The target is a Min27-like integrase DNA-binding domain-containing protein from Gammaproteobacteria.

Target sequence: MAKVRVRRDTNKLFVDFTFQGVRCREQTLLSDTAKNRKQLEMLIQRMEAKMLLGDFDYAEFFPGSKNVCVNR

Starting minibinder: VSDESLSGGEALVRRLRRRLNARFGLNIQKLMARVMRRAWREQRTPGMSRAAKERIARRAEREFARHAAVYQRAYDRGMRAIDRLARELRQ

Co-folded model of the target and the binder:
Amino acid sequence: MAKVRVRRDTNKLFVDFTFQGVRCREQTLLSDTAKNRKQLEMLIQRMEAKMLLGDFDYAEFFPGSKNVCVNR
Amino acid sequence: VSDESLSGGEALVRRLRRRLNARFGLNIQKLMARVMRRAWREQRTPGMSRAAKERIARRAEREFARHAAVYQRAYDRGMRAIDRLARELRQ
Repeated sequence: MAKVRVRRDTNKLFVDFTFQGVRCREQTLLSDTAKNRKQLEMLIQRMEAKMLLGDFDYAEFFPGSKNVCVNR
Repeated sequence: VSDESLSGGEALVRRLRRRLNARFGLNIQKLMARVMRRAWREQRTPGMSRAAKERIARRAEREFARHAAVYQRAYDRGMRAIDRLARELRQ
């Protein structure tokens, strides 16, 4: 399950989710606005659909993330 | 509540909406990935000040907003077209 959350000290949005038993928080550079939240929610719906089908590829969604090695 | 016409036309409309949502989500995913990867790469330059990093972040957010607005308009147009089709199929 994935959620859009805000980091209070920067007021920037991040995606908070669990994948393969590991909690992942992927920071974005987007400010907390209703428009930005709505657009990230559409991205999240796509993520959750892929996870449900077993087709989620972490690097496809978050290329360059330091969490790219989550899959052991 | 009835009926056979519900299954045919409503199923088509639901499929079209689902496809439009998926296309928009894919476009947002690609845009976010591109914008974030570029911004992170620039921010990792040794010796970069906090002010310079914030300028990169602001530029990245503006780039995202410009392209996302284009995707949003296309999504809204597509949804209106599907709404019109749904009305025609009920008639």

All structures and outcomes here come from a predictive model rather than measurement, so real binding may differ.

What happens when the first step makes the mutation I28Q in the binder's first helix?

Prediction: The mutation is computed to be strongly unfavorable. Ile28 lies against the target's Gln39 and Leu43, and with glutamine there the model cannot place the binder reliably. A polar amide is probably a poor partner for leucine. The starting design remains the current lead.

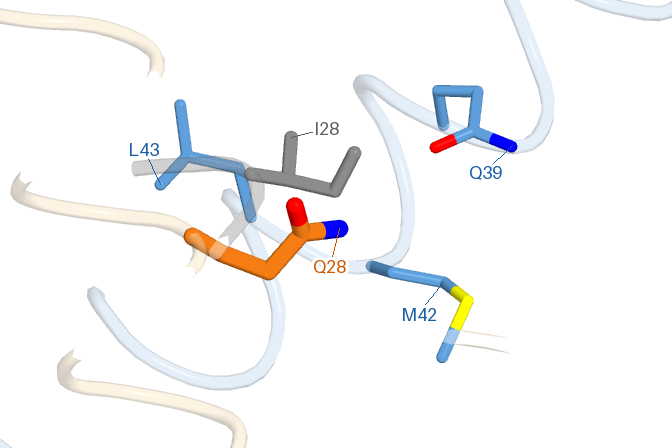
I28Q beside target Gln39, Met42 and Leu43, with the old side chain gray, the new one orange and target residues blue. Here and below, any dashes link polar atoms that lie close in one sampled model; the description keeps to bonds found in a majority of the models.

How does the binder fare with F24I, W40V, E61T and A68Q together?

Prediction: This set is predicted to be very harmful and is dropped. In the current lead, Phe24 rests on target Met42, Trp40 meets target Gly64 and Ser65, and Ala68 grazes target Gln39. Binder Glu61 forms a salt bridge with target Lys12 and hydrogen bonds to Ser31 and Asn36. The variant has no dependable binding mode, and no single mutation can be blamed.

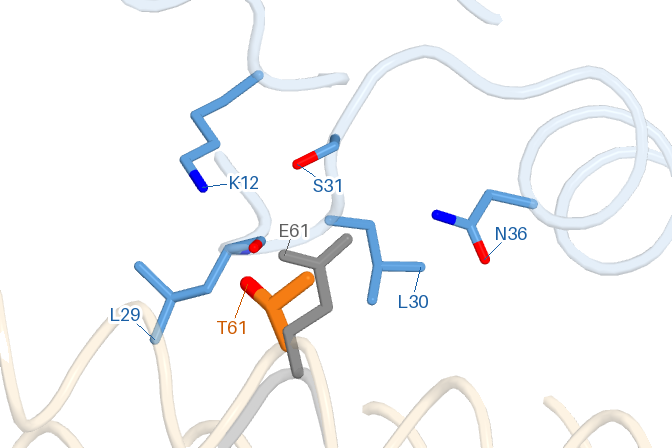
E61T overlaid on the earlier pose, near target Lys12, Ser31 and Asn36.

What about L26R in the first helix, with E61D in the second?

Prediction: The pair is computed to be highly favorable and gives a new lead. The shorter Asp61 loses the salt bridge to target Lys12 but still touches Leu30 and hydrogen bonds to Ser31 and Asn36. Arg26, like the leucine before it, lies against target Arg46, now bringing like charges together. Binder Met36 also reaches target Leu30. These contacts do not readily explain so large a gain.

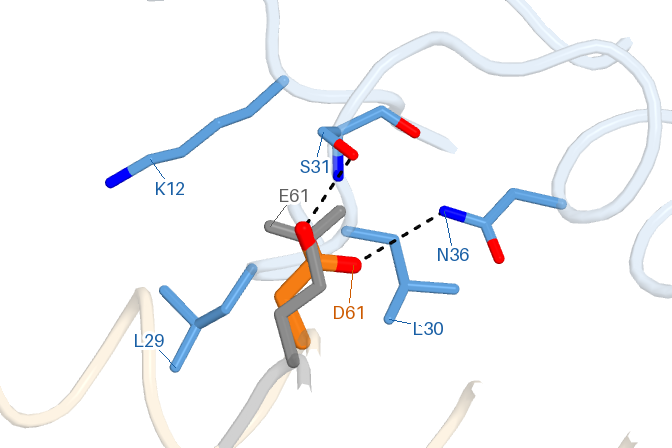
E61D with target Lys12, Leu30, Ser31 and Asn36.

Where do R44K and D61Y take the current lead?

Prediction: They are predicted to be severely harmful, and neither is kept. Binder Arg44 hydrogen bonds to the backbone of target Gly64, while Asp61 sits against the loop carrying target Ser31. Lysine has less reach and tyrosine far more bulk, so either could account for the uncertain placement that results.

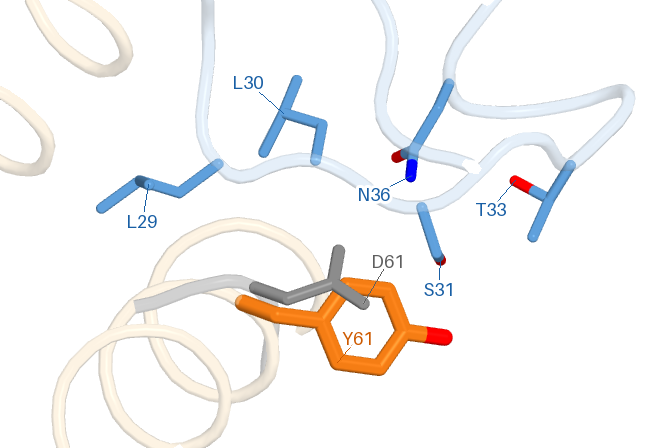
D61Y superimposed on the earlier pose, by target Leu30, Ser31 and Asn36.

What does F24H do by itself?

Prediction: It is predicted to be helpful and joins the current lead. Histidine keeps phenylalanine's contact with target Met42 and adds a hydrogen bond to target Gln39. A ring that is both flat and polar seems to suit this spot, even though binder Asn21 slips off target Met42, and binder Ile28 and Met32 off Leu43.

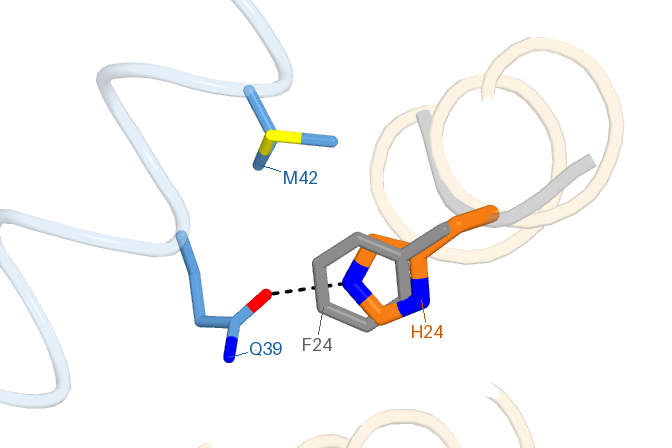
F24H next to target Gln39 and Met42.

Suppose the next step combines R26E, Q29G, D61A and A68Y?

Prediction: The result is computed to be very unfavorable, with no trustworthy pose, and is set aside. Glutamate might be expected to complement target Arg46. However, glycine removes Gln29's hydrogen bonds to target Arg46 and Glu60 and may loosen the helix, alanine removes Asp61's carboxylate, and tyrosine may crowd target Gln39. The effects cannot be separated.

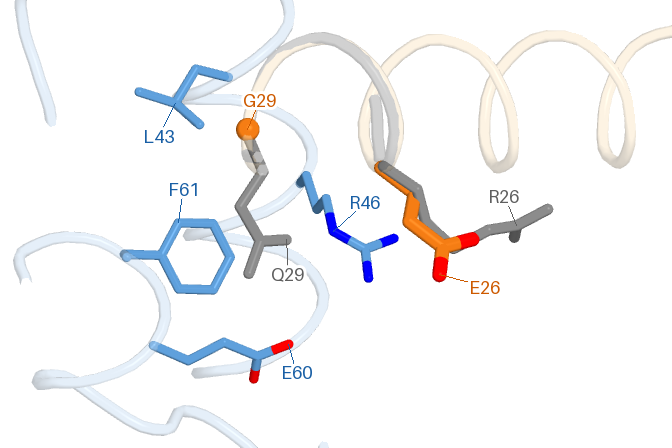
Q29G and R26E laid over the earlier pose, with target Leu43, Arg46, Glu60 and Phe61.

What follows from two methionines, H24M and R37M?

Prediction: A strongly harmful effect is predicted, so the current lead stands. Binder His24 engages target Gln39 and Met42, and binder Arg37 leans on target Pro63. The model no longer settles on a complex, perhaps partly because methionine offers neither histidine's ring nor its hydrogen bond.

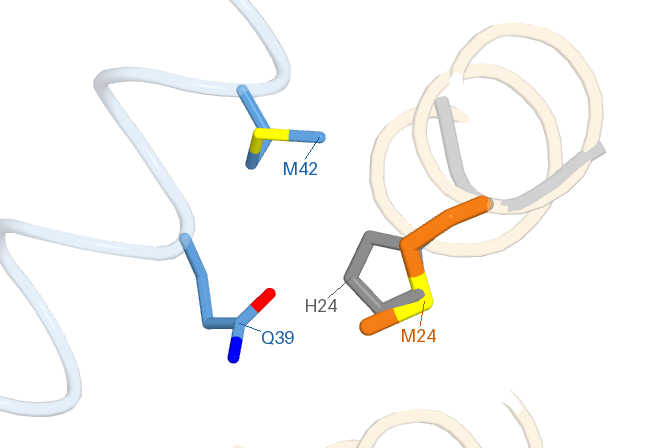
H24M overlaid on the earlier pose, beside target Gln39 and Met42.

How do Q29A, M32L, R37T and W40Y play out along the first helix?

Prediction: Together they are computed to be favorable, and all are carried forward. Ala29 gives up glutamine's hydrogen bonds but stays against target Leu43 and Phe61. Leu32 touches target Thr28, Leu30 and Leu43, where methionine touched Leu30 and Leu40. Thr37 only brushes target Pro63. Tyr40 keeps tryptophan's contact with target Leu29 and adds a hydrogen bond to the Gln27 backbone, while binder Asn21 regains target Met42. A snugger nonpolar fit is plausible, though no mutation earns individual credit.

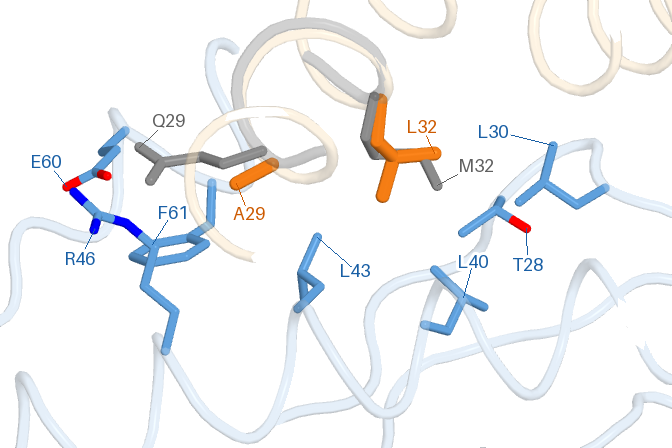
Q29A and M32L among target Thr28, Leu30, Leu43 and Phe61.

What is the effect of N21L?

Prediction: It is predicted to be harmless, with no real gain, and is not adopted. Asn21 rests on target Met42, whereas leucine only skims Met42 and Gln45, and binder Leu32 loses target Thr28. Extra hydrophobicity apparently buys little here.

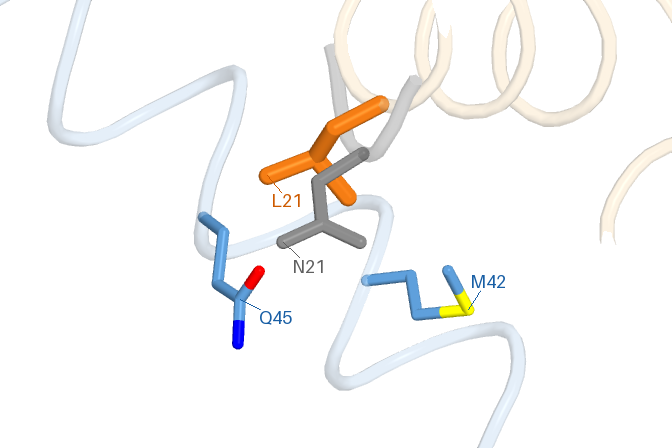
N21L near target Met42 and Gln45.

And what of D61L alone?

Prediction: This mutation is computed to be sharply unfavorable and is discarded. Leucine is close to aspartate in size but cannot hydrogen bond to target Ser31 and Asn36, and the binder's position becomes uncertain. With nothing else changed, this suggests that the site needs polar atoms.

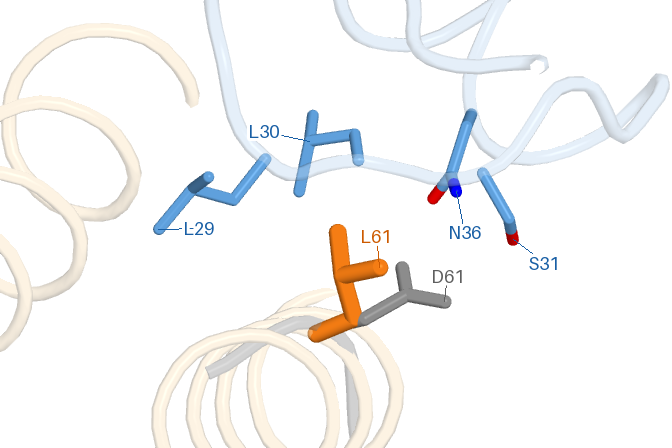
D61L superimposed on the earlier pose, with target Leu30, Ser31 and Asn36.

What happens when Y40F removes a hydroxyl?

Prediction: The change is computed to be about neutral, and tyrosine stays. Phe40 loses the hydrogen bond to the target's Gln27 backbone but lies against Thr28 and Leu29, and binder Gln43 also reaches Leu29. The ring seems to matter more than the hydroxyl.

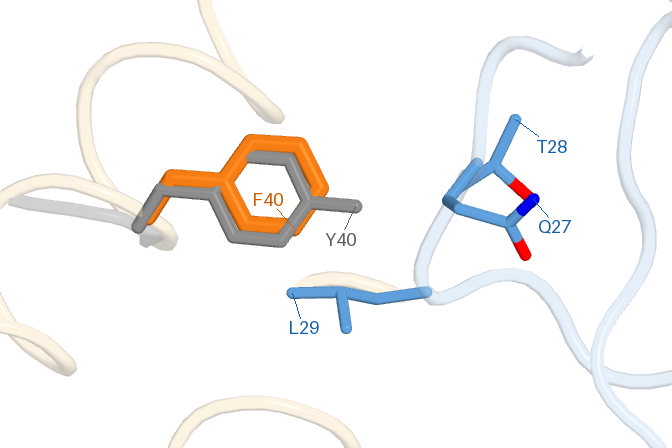
Y40F alongside target Gln27, Thr28 and Leu29.

How does a step with R26Y, I28Q, E54Y and F64Y turn out?

Prediction: It is predicted to be very harmful, yielding no reliable complex, and is rejected. It replaces binder Arg26 beside target Arg46, removes Glu54's salt bridge to target Lys12, and adds a hydroxyl where Phe64 meets target Leu30 and Gln39. Since I28Q was damaging alone, it may be enough to explain the loss.

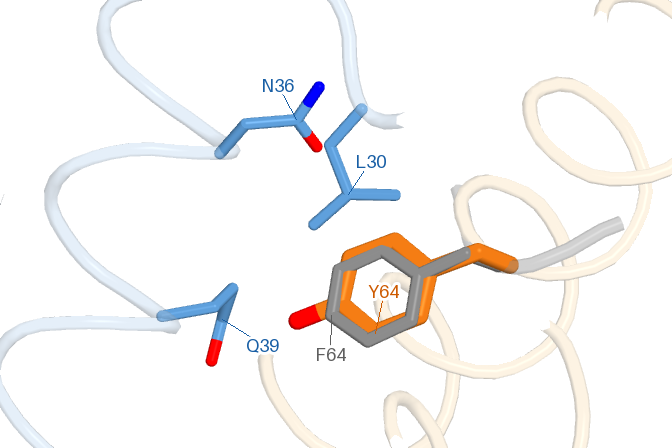
F64Y laid over the earlier pose, near target Leu30, Asn36 and Gln39.

What does D61N do?

Prediction: The swap is predicted to be harmless but no improvement, so aspartate remains. Asn61 hydrogen bonds to target Asn36 and to the backbone of Leu29 and Ser31, and still touches Leu30. Hydrogen bonding, rather than negative charge, appears to be what this site requires.

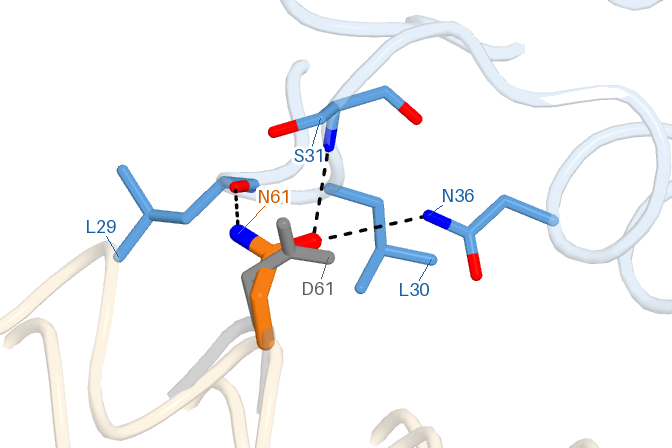
D61N with target Leu29, Leu30, Ser31 and Asn36.

What comes of pairing N21E with H24L?

Prediction: The pair is computed to be strongly unfavorable and is left behind. Both new side chains still touch target Met42, but histidine's hydrogen bond to target Gln39 disappears, and binder Asp61 sits less closely against target Ser31. Losing the ring may matter, though the new charge could also contribute.

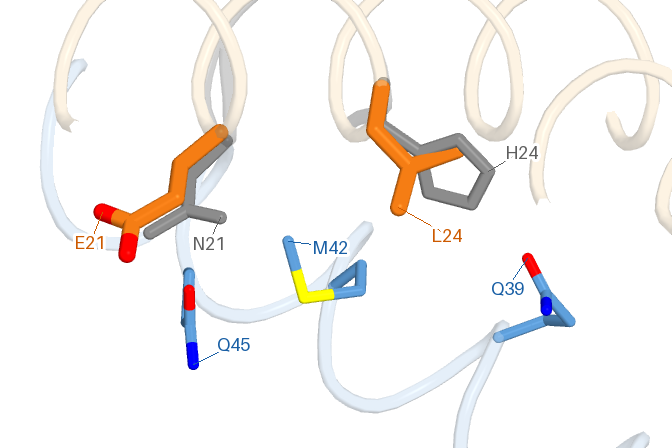
H24L and N21E by target Gln39, Met42 and Gln45.

Where do N21Y, H24M, Y40V and Q72T leave the design?

Prediction: Their combined effect is predicted to be severely harmful, and the current lead holds. The mutations add bulk near target Met42, remove the ring covering target Leu29, and replace His24 and Gln72, both hydrogen-bond partners of target Gln39. Any of these could be why no convincing pose emerges.

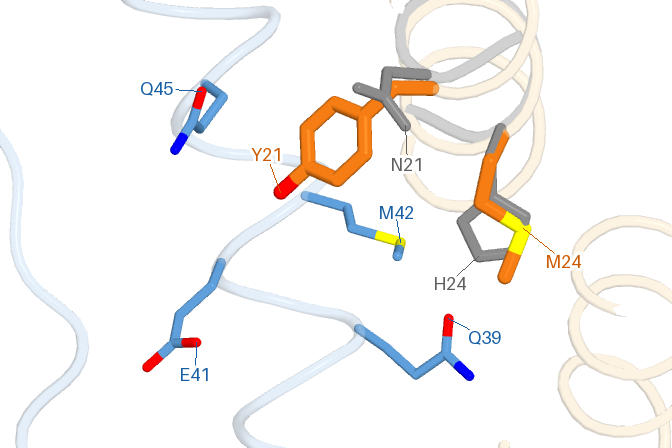
N21Y and H24M with target Gln39, Glu41, Met42 and Gln45.

What about two tyrosines, A33Y and D61Y?

Prediction: They are computed to be very unfavorable and are not retained. Binder Ala33 sits against target Pro63, and Asp61 against target Leu30 and Ser31. The model cannot dock the variant with confidence, possibly because a large ring crowds one or both sites.

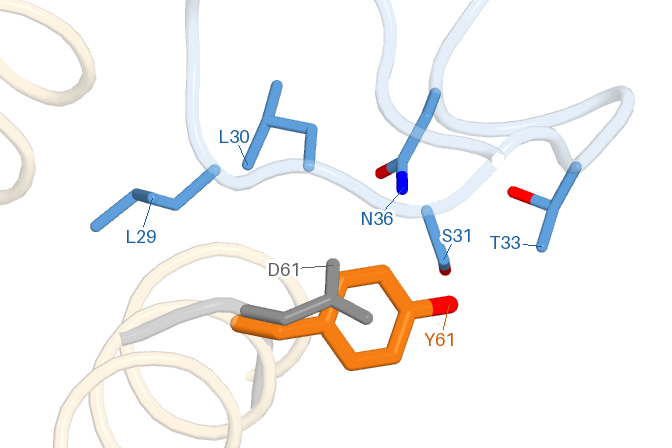
D61Y overlaid on the earlier pose, beside target Leu30, Ser31 and Asn36.

How does the binder respond to L32R with D61L?

Prediction: This step is predicted to be strongly harmful and is dropped, with the binding mode unresolved. Arginine would put a charge where Leu32 nestles among target Thr28, Leu30 and Leu43. That looks costly, but D61L already did comparable damage alone.

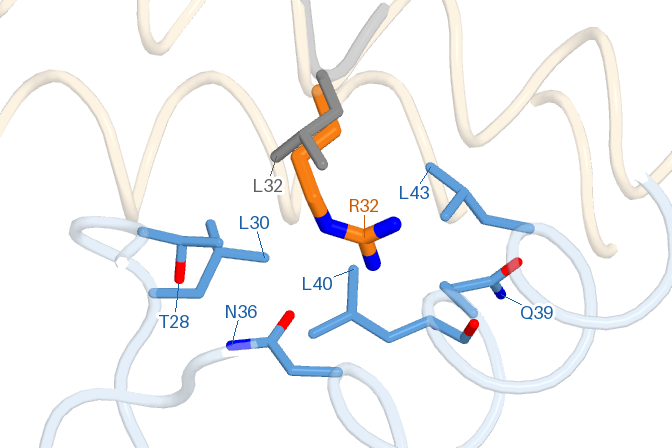
L32R superimposed on the earlier pose, among target Thr28, Leu30 and Leu43.

What results from N21V, G25D, A39Y and Q43I?

Prediction: The set is computed to be highly unfavorable and is not kept. Asp25 and Tyr39 turn glancing contacts into fuller ones with target Arg46 and Leu29, respectively, but Val21 and Ile43 make no lasting contact. Binder Arg26 loses target Arg46, Leu32 loses target Leu43, and Tyr40 loses its hydrogen bond to target Gln27. The new contacts may displace better ones.

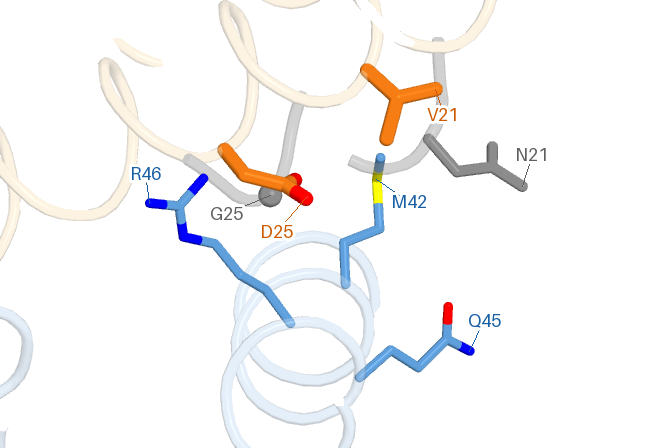
G25D and N21V near target Met42, Gln45 and Arg46.

The best design overall carries F24H, L26R, Q29A, M32L, R37T, W40Y and E61D. It is predicted to be far better than the start, with a confidently modelled interface.

Final sequence: VSDESLSGGEALVRRLRRRLNARHGRNIAKLLARVMTRAYREQRTPGMSRAAKERIARRADREFARHAAVYQRAYDRGMRAIDRLARELRQ

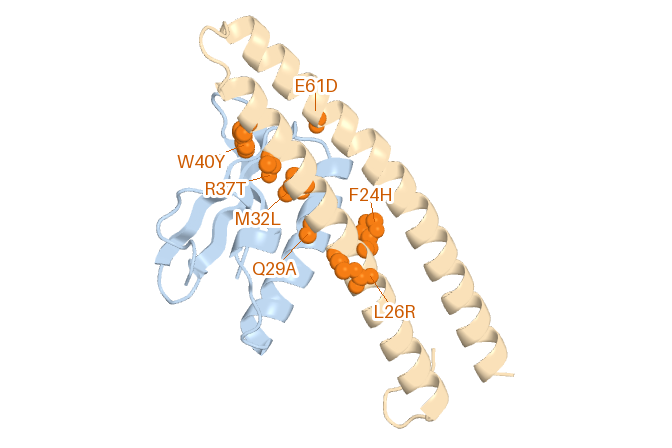
The final complex, with the target pale blue, the binder pale orange and side chains that differ from the start as orange spheres.

For this target, the predictions favor nonpolar binder residues at 28, 29, 32, 36 and 64, covering the surface around target Leu29, Leu30, Leu43 and Phe61. They favor an aromatic ring at binder position 40, with or without a hydroxyl, and histidine at 24, where it reaches both target Gln39 and Met42. Position 61 does well with a compact hydrogen-bonding side chain, aspartate or asparagine, facing target Ser31 and Asn36. Binder Glu54 and Gln72 add polar links to target Lys12 and Gln39, though neither is tested alone.

The clearest things to avoid are glutamine at binder position 28 and leucine at 61. Combined mutations also caution, less firmly, against tyrosine at 61 and against losing the ring at 24 or 40.